# A nanobody interface with the negative regulator GrlR

The starting design is a nanobody (VHH) whose three CDR loops lie against strands and adjoining loops of the negative regulator GrlR. All structures and binding outcomes described here come from computation, not experiment.

Target sequence: MHEVKMRDGIYFVKFKSTIQDFGEGTVVVKDGVVNGGDYGFTYRGRVENNLLKLNAKQHDRNVVSVFGDISDYELILEVKPTDTGYDLVGNTEAIPGVVIQVKAKFIGDQLA

Starting nanobody: QVQLQESGGGSVQAGGSLTLSCAASGYTDGIVWMGWFRQAPGKENEGVAAIMTASGYTTYADSVKGRFTISRDNAKDTVYLRMNSLKPEDTAIYYCASVQLPSPDSDLILYWGQGTQVTVSS

Backbone model:
């Protein structure tokens, strides 16, 4: 039994952290599956039990992660509803001690 | 405003154990993450262990995995770091930290404790 926490649709996302803000992108959520990217990274993940496990993988070598020379990492994010979408807060084992916030704004329905 | 108070530091022989605690007080609503960092003389500050407060999800640095355990008392906004099989390399000042999301759409706020010394002699 799986609880889907995020509404299906298209989201504009802003990435922030305890060390610096570092990007914006677009994701699509469908049945708890999250796919998207920005000009440097591809994002793929799944929401289960109020947690989003999100992989970030570099697709442009000229775009350096704010975490340095890390090209493939997994974020574990807790999902919290807001008036316009979601706040997601979590971290990654790749960079212990850094906390990431993803502000996700719902911007529309996806084409079926 | 969040205040963090560490306790439980001290001296111990290699192979021994210590448990650190960190109590959060003040306006603690919205704390989403608590964790431990350490800094040895001449070394960079490094993350050691952390726990997310809603889910209980934990993370550990590779150097302490299997030896250290972080846990949280939800009723008291207190986290513990149980440190087993201590090595001289674990000697450091250990700092508690917390991250707060005070309201929807706000930015994260990072708070630090004052630190507690752990010394492991061979």
């Amino acid at each position: 039994m799986h609880e889907v926490k995020m509404r299906d649709g298209i989201y504009f996302v802003k990435f922030k952290s305890t060390i610096q803000d570092f990007g914006e992108g677009t994701v699509v959520v469908k049945d708890g599956v999250v796919n998207g990217g920005d000009y440097g990274f591809t994002y793929r993940g799944r929401v289960e039990n109020n947690l989003l496990k999100l992989n970030a993988k570099q697709h442009d070598r000229n775009v350096v992660s704010v975490f340095g020379d890390i090209s493939d990492y997994e974020l574990i994010l807790e999902v919290k509803p807001t008036d316009t979408g979601y706040d997601l807060v979590g971290n990654t084992e790749a960079i212990p001690g850094v906390v990431i916030q993803v502000k996700a704004k719902f911007i529309g329905d996806q084409l079926a | 405003q969040v205040q963090l108070q560490e306790s439980g530091g001290g001296s111990v022989q290699a192979g021994g154990s210590l448990t650190l605690s960190c109590a959060a007080s003040g306006y603690t609503d919205g704390i989403v993450w608590m964790g431990w960092f350490r800094q040895a003389p001449g070394k960079e500050n490094e993350g050691v262990a952390a726990i997310m407060t809603a889910s209980g999800y934990t993370t550990y640095a590779d150097s302490v995995k299997g030896r250290f355990t972080i846990s949280r008392d939800n009723a008291k906004d207190t986290v513990y770091l149980r440190m087993n099989s201590l090595k001289p390399e674990d000697t450091a000042i250990y700092y508690c930290a917390s991250v707060q999301l005070p309201s929807p759409d706000s930015d994260l706020i990072l708070y630090w404790g004052q630190g507690t010394q752990v010394t492991v002699s061979s």

Numbering is sequential along each chain, not by an antibody scheme. Swaps always refer to the binder, as do residues not marked as the target's.

In CDR1, Val32 rests on target Val89, and Trp33 on target Gly97 and Val99. In CDR2, Met52 and Ser55 meet target Glu78, while Tyr57 lies against target Ile76. CDR3 contributes nonpolar packing, backbone hydrogen bonds and a salt bridge from Asp107 to target Lys16. Each design is built from and compared with the parent, meaning the best design so far.

## CDR1, CDR2 and the CDR3 contacts near target Asp87

Design 1 combines V32I and M52Y, and predicted binding is greatly weakened relative to the parent. Val32 originally touches target Val89, and Met52 touches target Glu78 and Gly90, but the variant cannot be placed reliably. Added bulk may crowd this strand surface, although neither swap is tested alone.

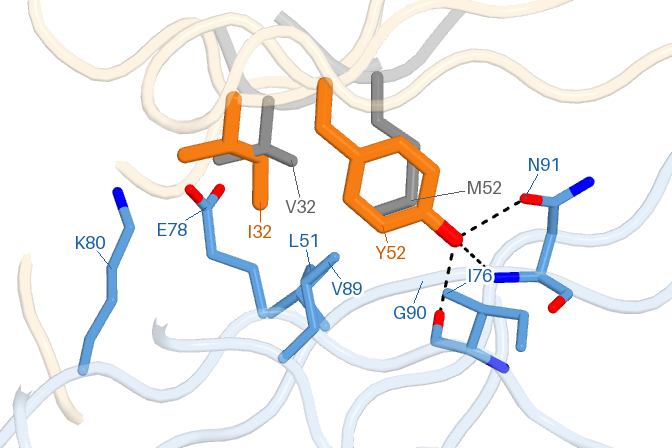
M52Y and V32I near target Glu78, Val89 and Gly90, with old side chains gray, new ones orange and target residues blue. The close-ups each come from a single predicted structure, whose polar contacts are dashed; only those that persist from model to model count as bonds in the text.

Design 2, bearing V32R and D105N, is predicted to bind about as well as the parent, which is retained. Arg32 still meets target Val89, reaches target Lys80 and hydrogen-bonds to the backbone of target Glu78 and Asp87. Asn105 removes a negative charge beside target Asp87 but gives up a backbone hydrogen bond to it. Elsewhere, CDR2 gains contacts while Trp33, Val99 and Leu108 lose some, so the effects may cancel.

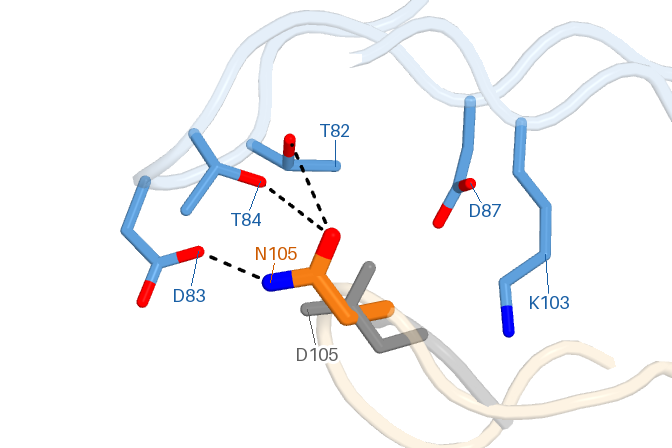
D105N beside target Asp87 and Lys103.

In design 3, A54G with L101A appears to compromise modelled binding. Position 54 only grazes target Glu78 with either residue. Leu101 leans on target Asp87, whereas Ala101 has no persistent contact, and the backbone hydrogen bond from Asp105 to that aspartate also disappears. The contacts point toward lost CDR3 support, though a more flexible glycine could contribute.

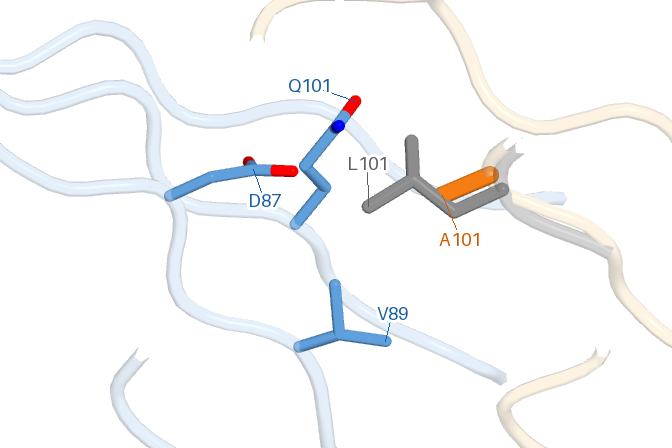
L101A facing target Asp87, Val89 and Gln101.

## The charged patches at target Glu78 and Lys16

For design 4, the S55R and D107W variant, computed affinity falls sharply. In the parent, Ser55 hydrogen-bonds to target Glu78 through both side chain and backbone, and Asp107 pairs with target Lys16. The variant has no dependable binding geometry, plausibly because bulky residues replace compact polar partners.

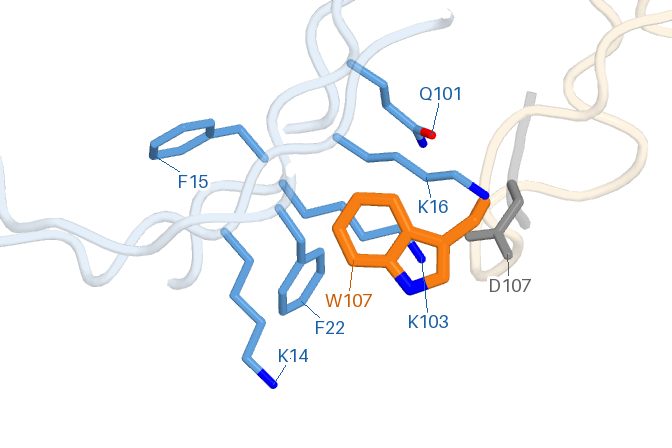
D107W near target Lys14, Lys16 and Phe22.

Predicted affinity for design 5, carrying D107Y and L108Y, goes down steeply. The swaps remove the charge that pairs with target Lys16 and replace a leucine nestled among target Val89, Val99 and Gln101. Adjacent aromatic rings may be hard to accommodate, but no reliable complex emerges to show this.

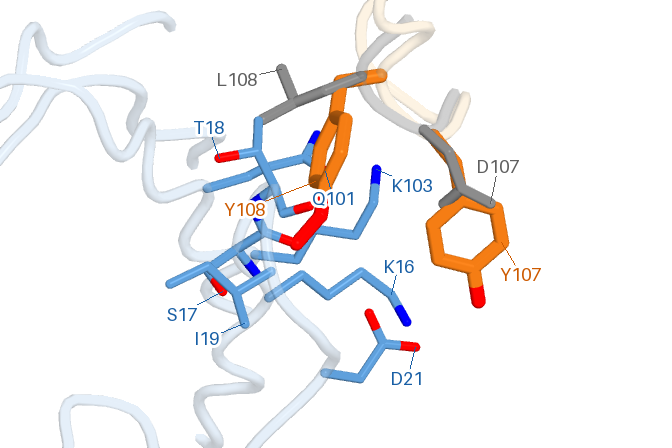
D107Y and L108Y near target Lys16, Thr18 and Gln101.

Incorporating M52Y and S55R in design 6 is expected to reduce affinity greatly. Both original residues lie against target Glu78, and the variant's placement is uncertain. Arginine could in principle pair with glutamate, so the result suggests that fit matters more here than charge alone.

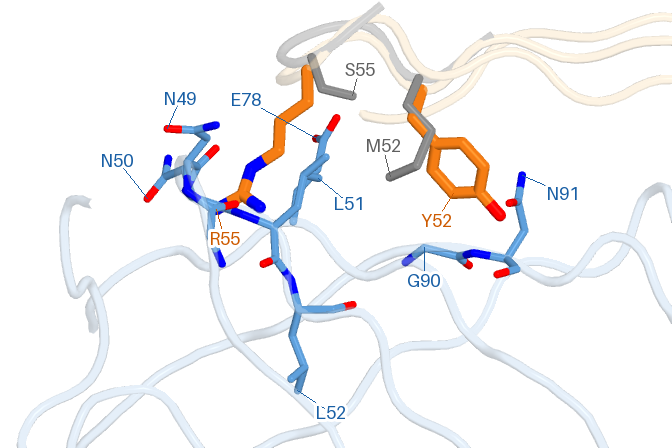
M52Y and S55R near target Leu51 and Glu78, with the variant laid onto the parent's pose.

## The target Gly97 loop and neighboring strands

Design 7 pairs W33Y with Y57S, and predicted binding is much weaker than the parent's. Trp33 covers target Gly97 and Val99, and Tyr57 covers target Ile76. Both replacements are smaller and may bury too little surface, though the variant gives no trustworthy contacts to inspect.

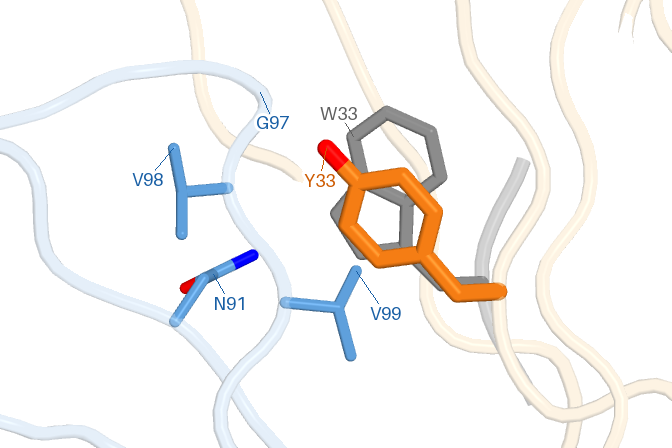
W33Y beside target Asn91, Gly97 and Val99.

Design 8, bearing A50V and S55T, is predicted to hold the target less well than the parent. Val50, like the alanine, only brushes the surface. Thr55 preserves the hydrogen bonds to target Glu78 and also reaches target Asn50. Val32, Met52 and Tyr57 gain packing, but contacts with target Thr18, Gly97 and Val99 are lost. Design 2 tolerates a similar redistribution, so the contacts do not fully explain the decline.

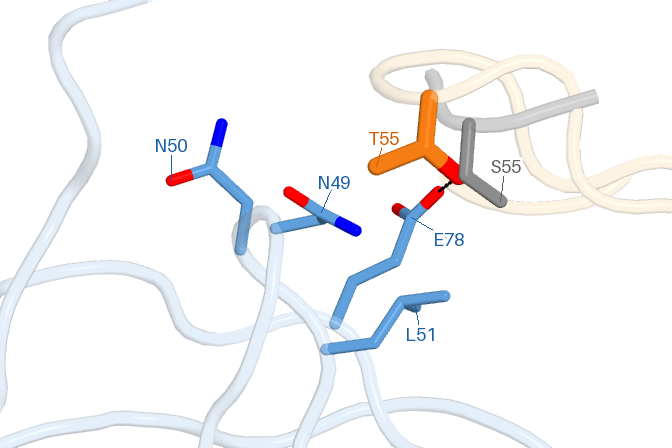
S55T beside target Asn50, Leu51 and Glu78.

In design 9, V99I appears to compromise computed binding severely. The binder's Val99 sits against target Thr18 and the target's own Val99, and with isoleucine no convincing arrangement is found. The swap adds just one methylene group, suggesting little spare room or a sensitive loop conformation.

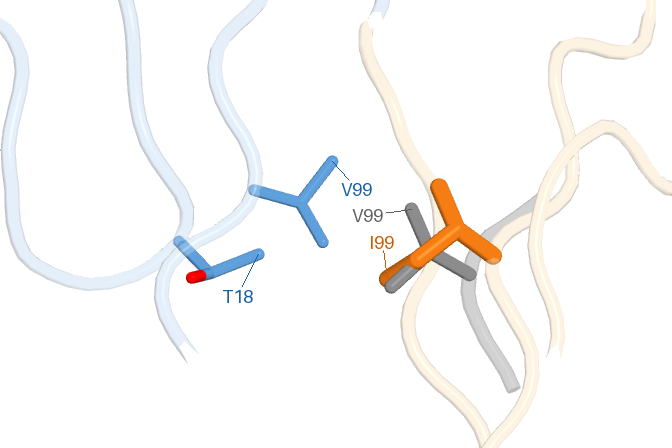
V99I opposite target Thr18 and Val99.

For design 10, the S106R and D107L variant, expected affinity falls far below the parent's. Ser106 originally makes a backbone hydrogen bond to target Gln101, and leucine cannot reproduce the salt bridge to target Lys16. The complex is poorly defined, as in the earlier Asp107 replacements, but each of these designs includes another swap that could be responsible.

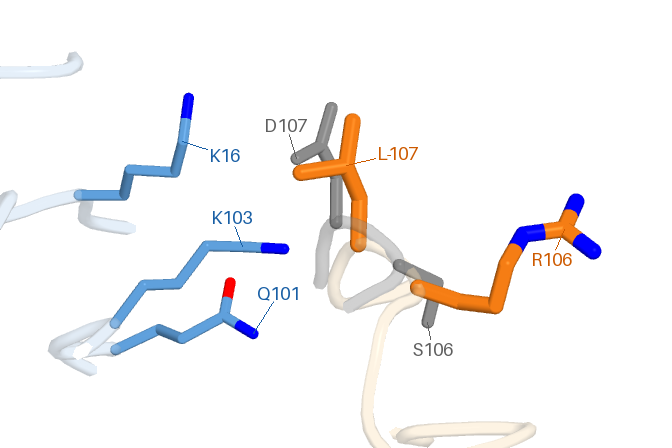
S106R and D107L near target Lys16, Gln101 and Lys103.

Predicted affinity for design 11, with W33R and A54S, drops sharply. Ala54 scarcely meets target Glu78, whereas Trp33 lies on target Gly97 and Val99. A positive charge may suit that uncharged patch poorly, although the variant cannot be positioned well enough to tell.

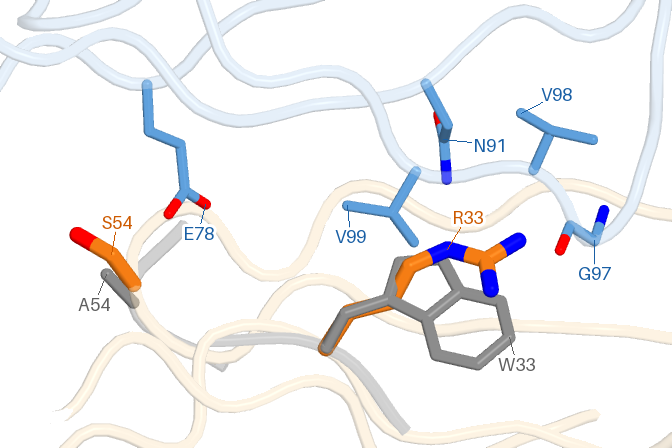
W33R and A54S near target Glu78, Gly97 and Val99, with the variant laid onto the parent's pose.

## The surfaces around target Thr18, Asn91 and Lys103

Incorporating L110M in design 12 is predicted to boost affinity. Leu110 has no consistent target contact, but Met110 rests against target Thr18. The longer, unbranched side chain probably reaches a surface that leucine cannot. This design becomes the parent.

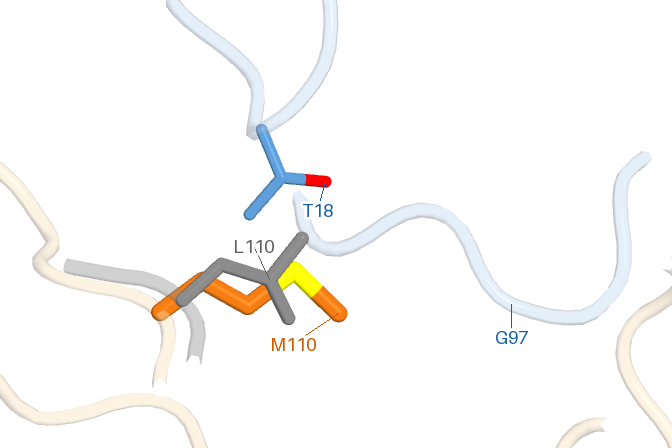
L110M near target Thr18 and Gly97.

Design 13 adds W33Q and T59V, and computed binding improves on the parent's. Gln33 keeps the contact with target Val99 and hydrogen-bonds to target Asn91 and the backbone of target Gly97. Where Thr59 touches target Glu93, Val59 also meets target Asn91 and Pro96. In CDR3, Pro104 gains a backbone hydrogen bond to target Lys103, and Asp105 loses both its hydrogen bond and its like-charge proximity to target Asp87. An amide that satisfies polar groups and a valine that suits proline's nonpolar ring may both help, and both are carried forward.

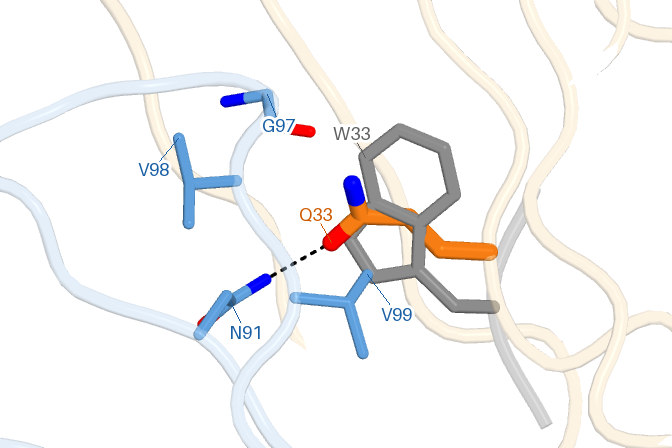
W33Q beside target Asn91, Gly97 and Val99.

Design 14, bearing P104S and L108M, is predicted to bind better than the parent. Ser104 keeps the backbone hydrogen bond to target Lys103, adds one to target Gln101 and touches target Asp87. Unlike proline, serine has a backbone NH, which may ease pairing with this strand. Leu108 by now lies against target Ser17, Thr18 and Val99, and Met108 extends that patch to target Lys16. Asp105 also gains a salt bridge to target Lys103. The swaps cannot be credited separately, and both enter the parent.

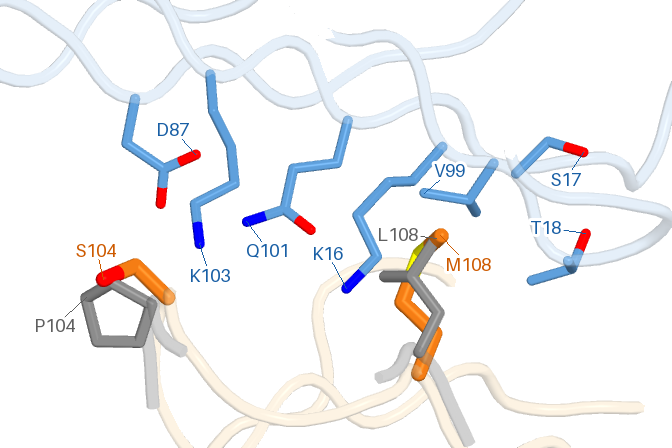
P104S and L108M near target Lys16, Thr18, Gln101 and Lys103.

## The strands bearing target Ile76, Glu78 and Asn91

In design 15, Q33L with Y57I appears to weaken modelled binding greatly. Leu33 contacts target Gly97 and Val99 but cannot make glutamine's side-chain hydrogen bonds. Ile57 retains tyrosine's contact with target Ile76 and adds target Leu51. Since packing persists, the lost hydrogen bonds are the likelier cause, though this is not isolated.

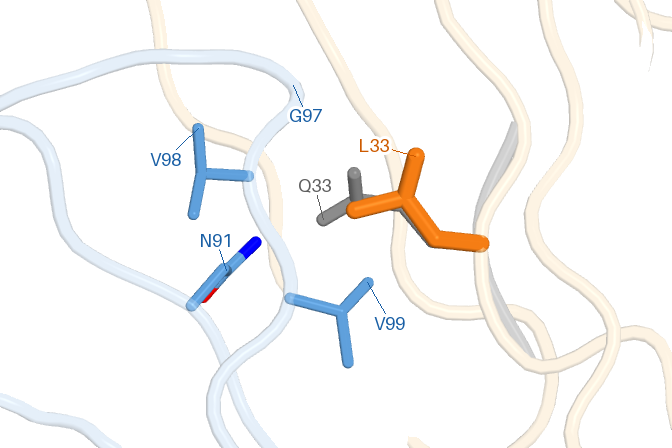
Q33L beside target Asn91, Gly97 and Val99.

For design 16, the Y57N variant, predicted affinity stays about level, and the parent is kept. Asn57 still touches target Ile76 and adds a hydrogen bond to target Asn91. The aromatic ring therefore seems dispensable here, perhaps because the new bond offsets the smaller surface.

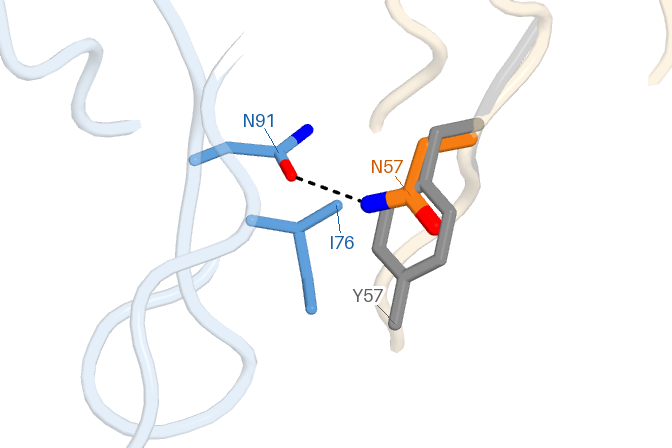
Y57N near target Ile76 and Asn91.

Predicted affinity for design 17, carrying S55E and S104Y, goes down steeply. Glu55 keeps the backbone hydrogen bond to target Glu78 and touches target Leu51, but loses serine's side-chain bond and brings like charges together. Tyr104 preserves its backbone bonds and adds contact with target Thr82. Repulsion at position 55 is a plausible cause, although tyrosine's bulk cannot be excluded.

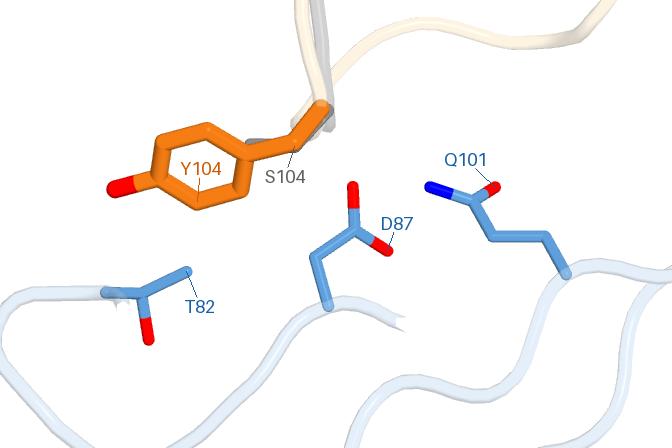
S104Y near target Thr82, Asp87 and Gln101.

## The whole interface

Design 14 is the best overall, with predicted binding far better than that of the starting design. It carries W33Q, T59V, P104S, L108M and L110M.

Final nanobody: QVQLQESGGGSVQAGGSLTLSCAASGYTDGIVQMGWFRQAPGKENEGVAAIMTASGYTVYADSVKGRFTISRDNAKDTVYLRMNSLKPEDTAIYYCASVQLPSSDSDMIMYWGQGTQVTVSS

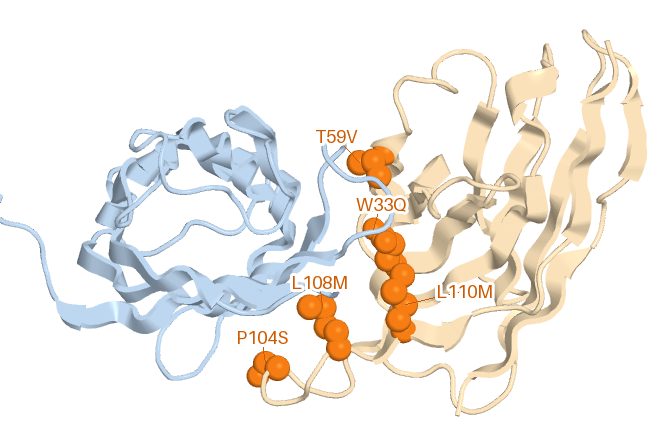
The final complex, with GrlR pale blue, the binder pale orange and side chains that differ from the start as orange spheres.

The predictions favor a binder that matches GrlR's polar groups and surrounds them with moderately sized packing residues. In CDR1 and CDR2, this means an amide at position 33 for target Asn91 and Gly97, serine at 55 and flexible methionine at 52 for target Glu78, and valine at 59 against target Pro96. Framework Phe37 and Lys65 meet target Gly97 and Glu93, respectively, though neither is varied. Position 57 accepts tyrosine or asparagine.

In CDR3, the predictions favor valine at 99, leucine at 101, serine at 104 for backbone hydrogen bonding, aspartate at 105 opposite target Lys103, and methionines at 108 and 110. The earlier contacts of Met110 and Asp107 are not evident in the final complex, so their roles there are uncertain.

The clearest swap to avoid is V99I. Paired swaps also argue, less directly, against tyrosine at 52, charged residues at 55, leucine, tyrosine or arginine at 33, and large hydrophobic or aromatic residues at 107.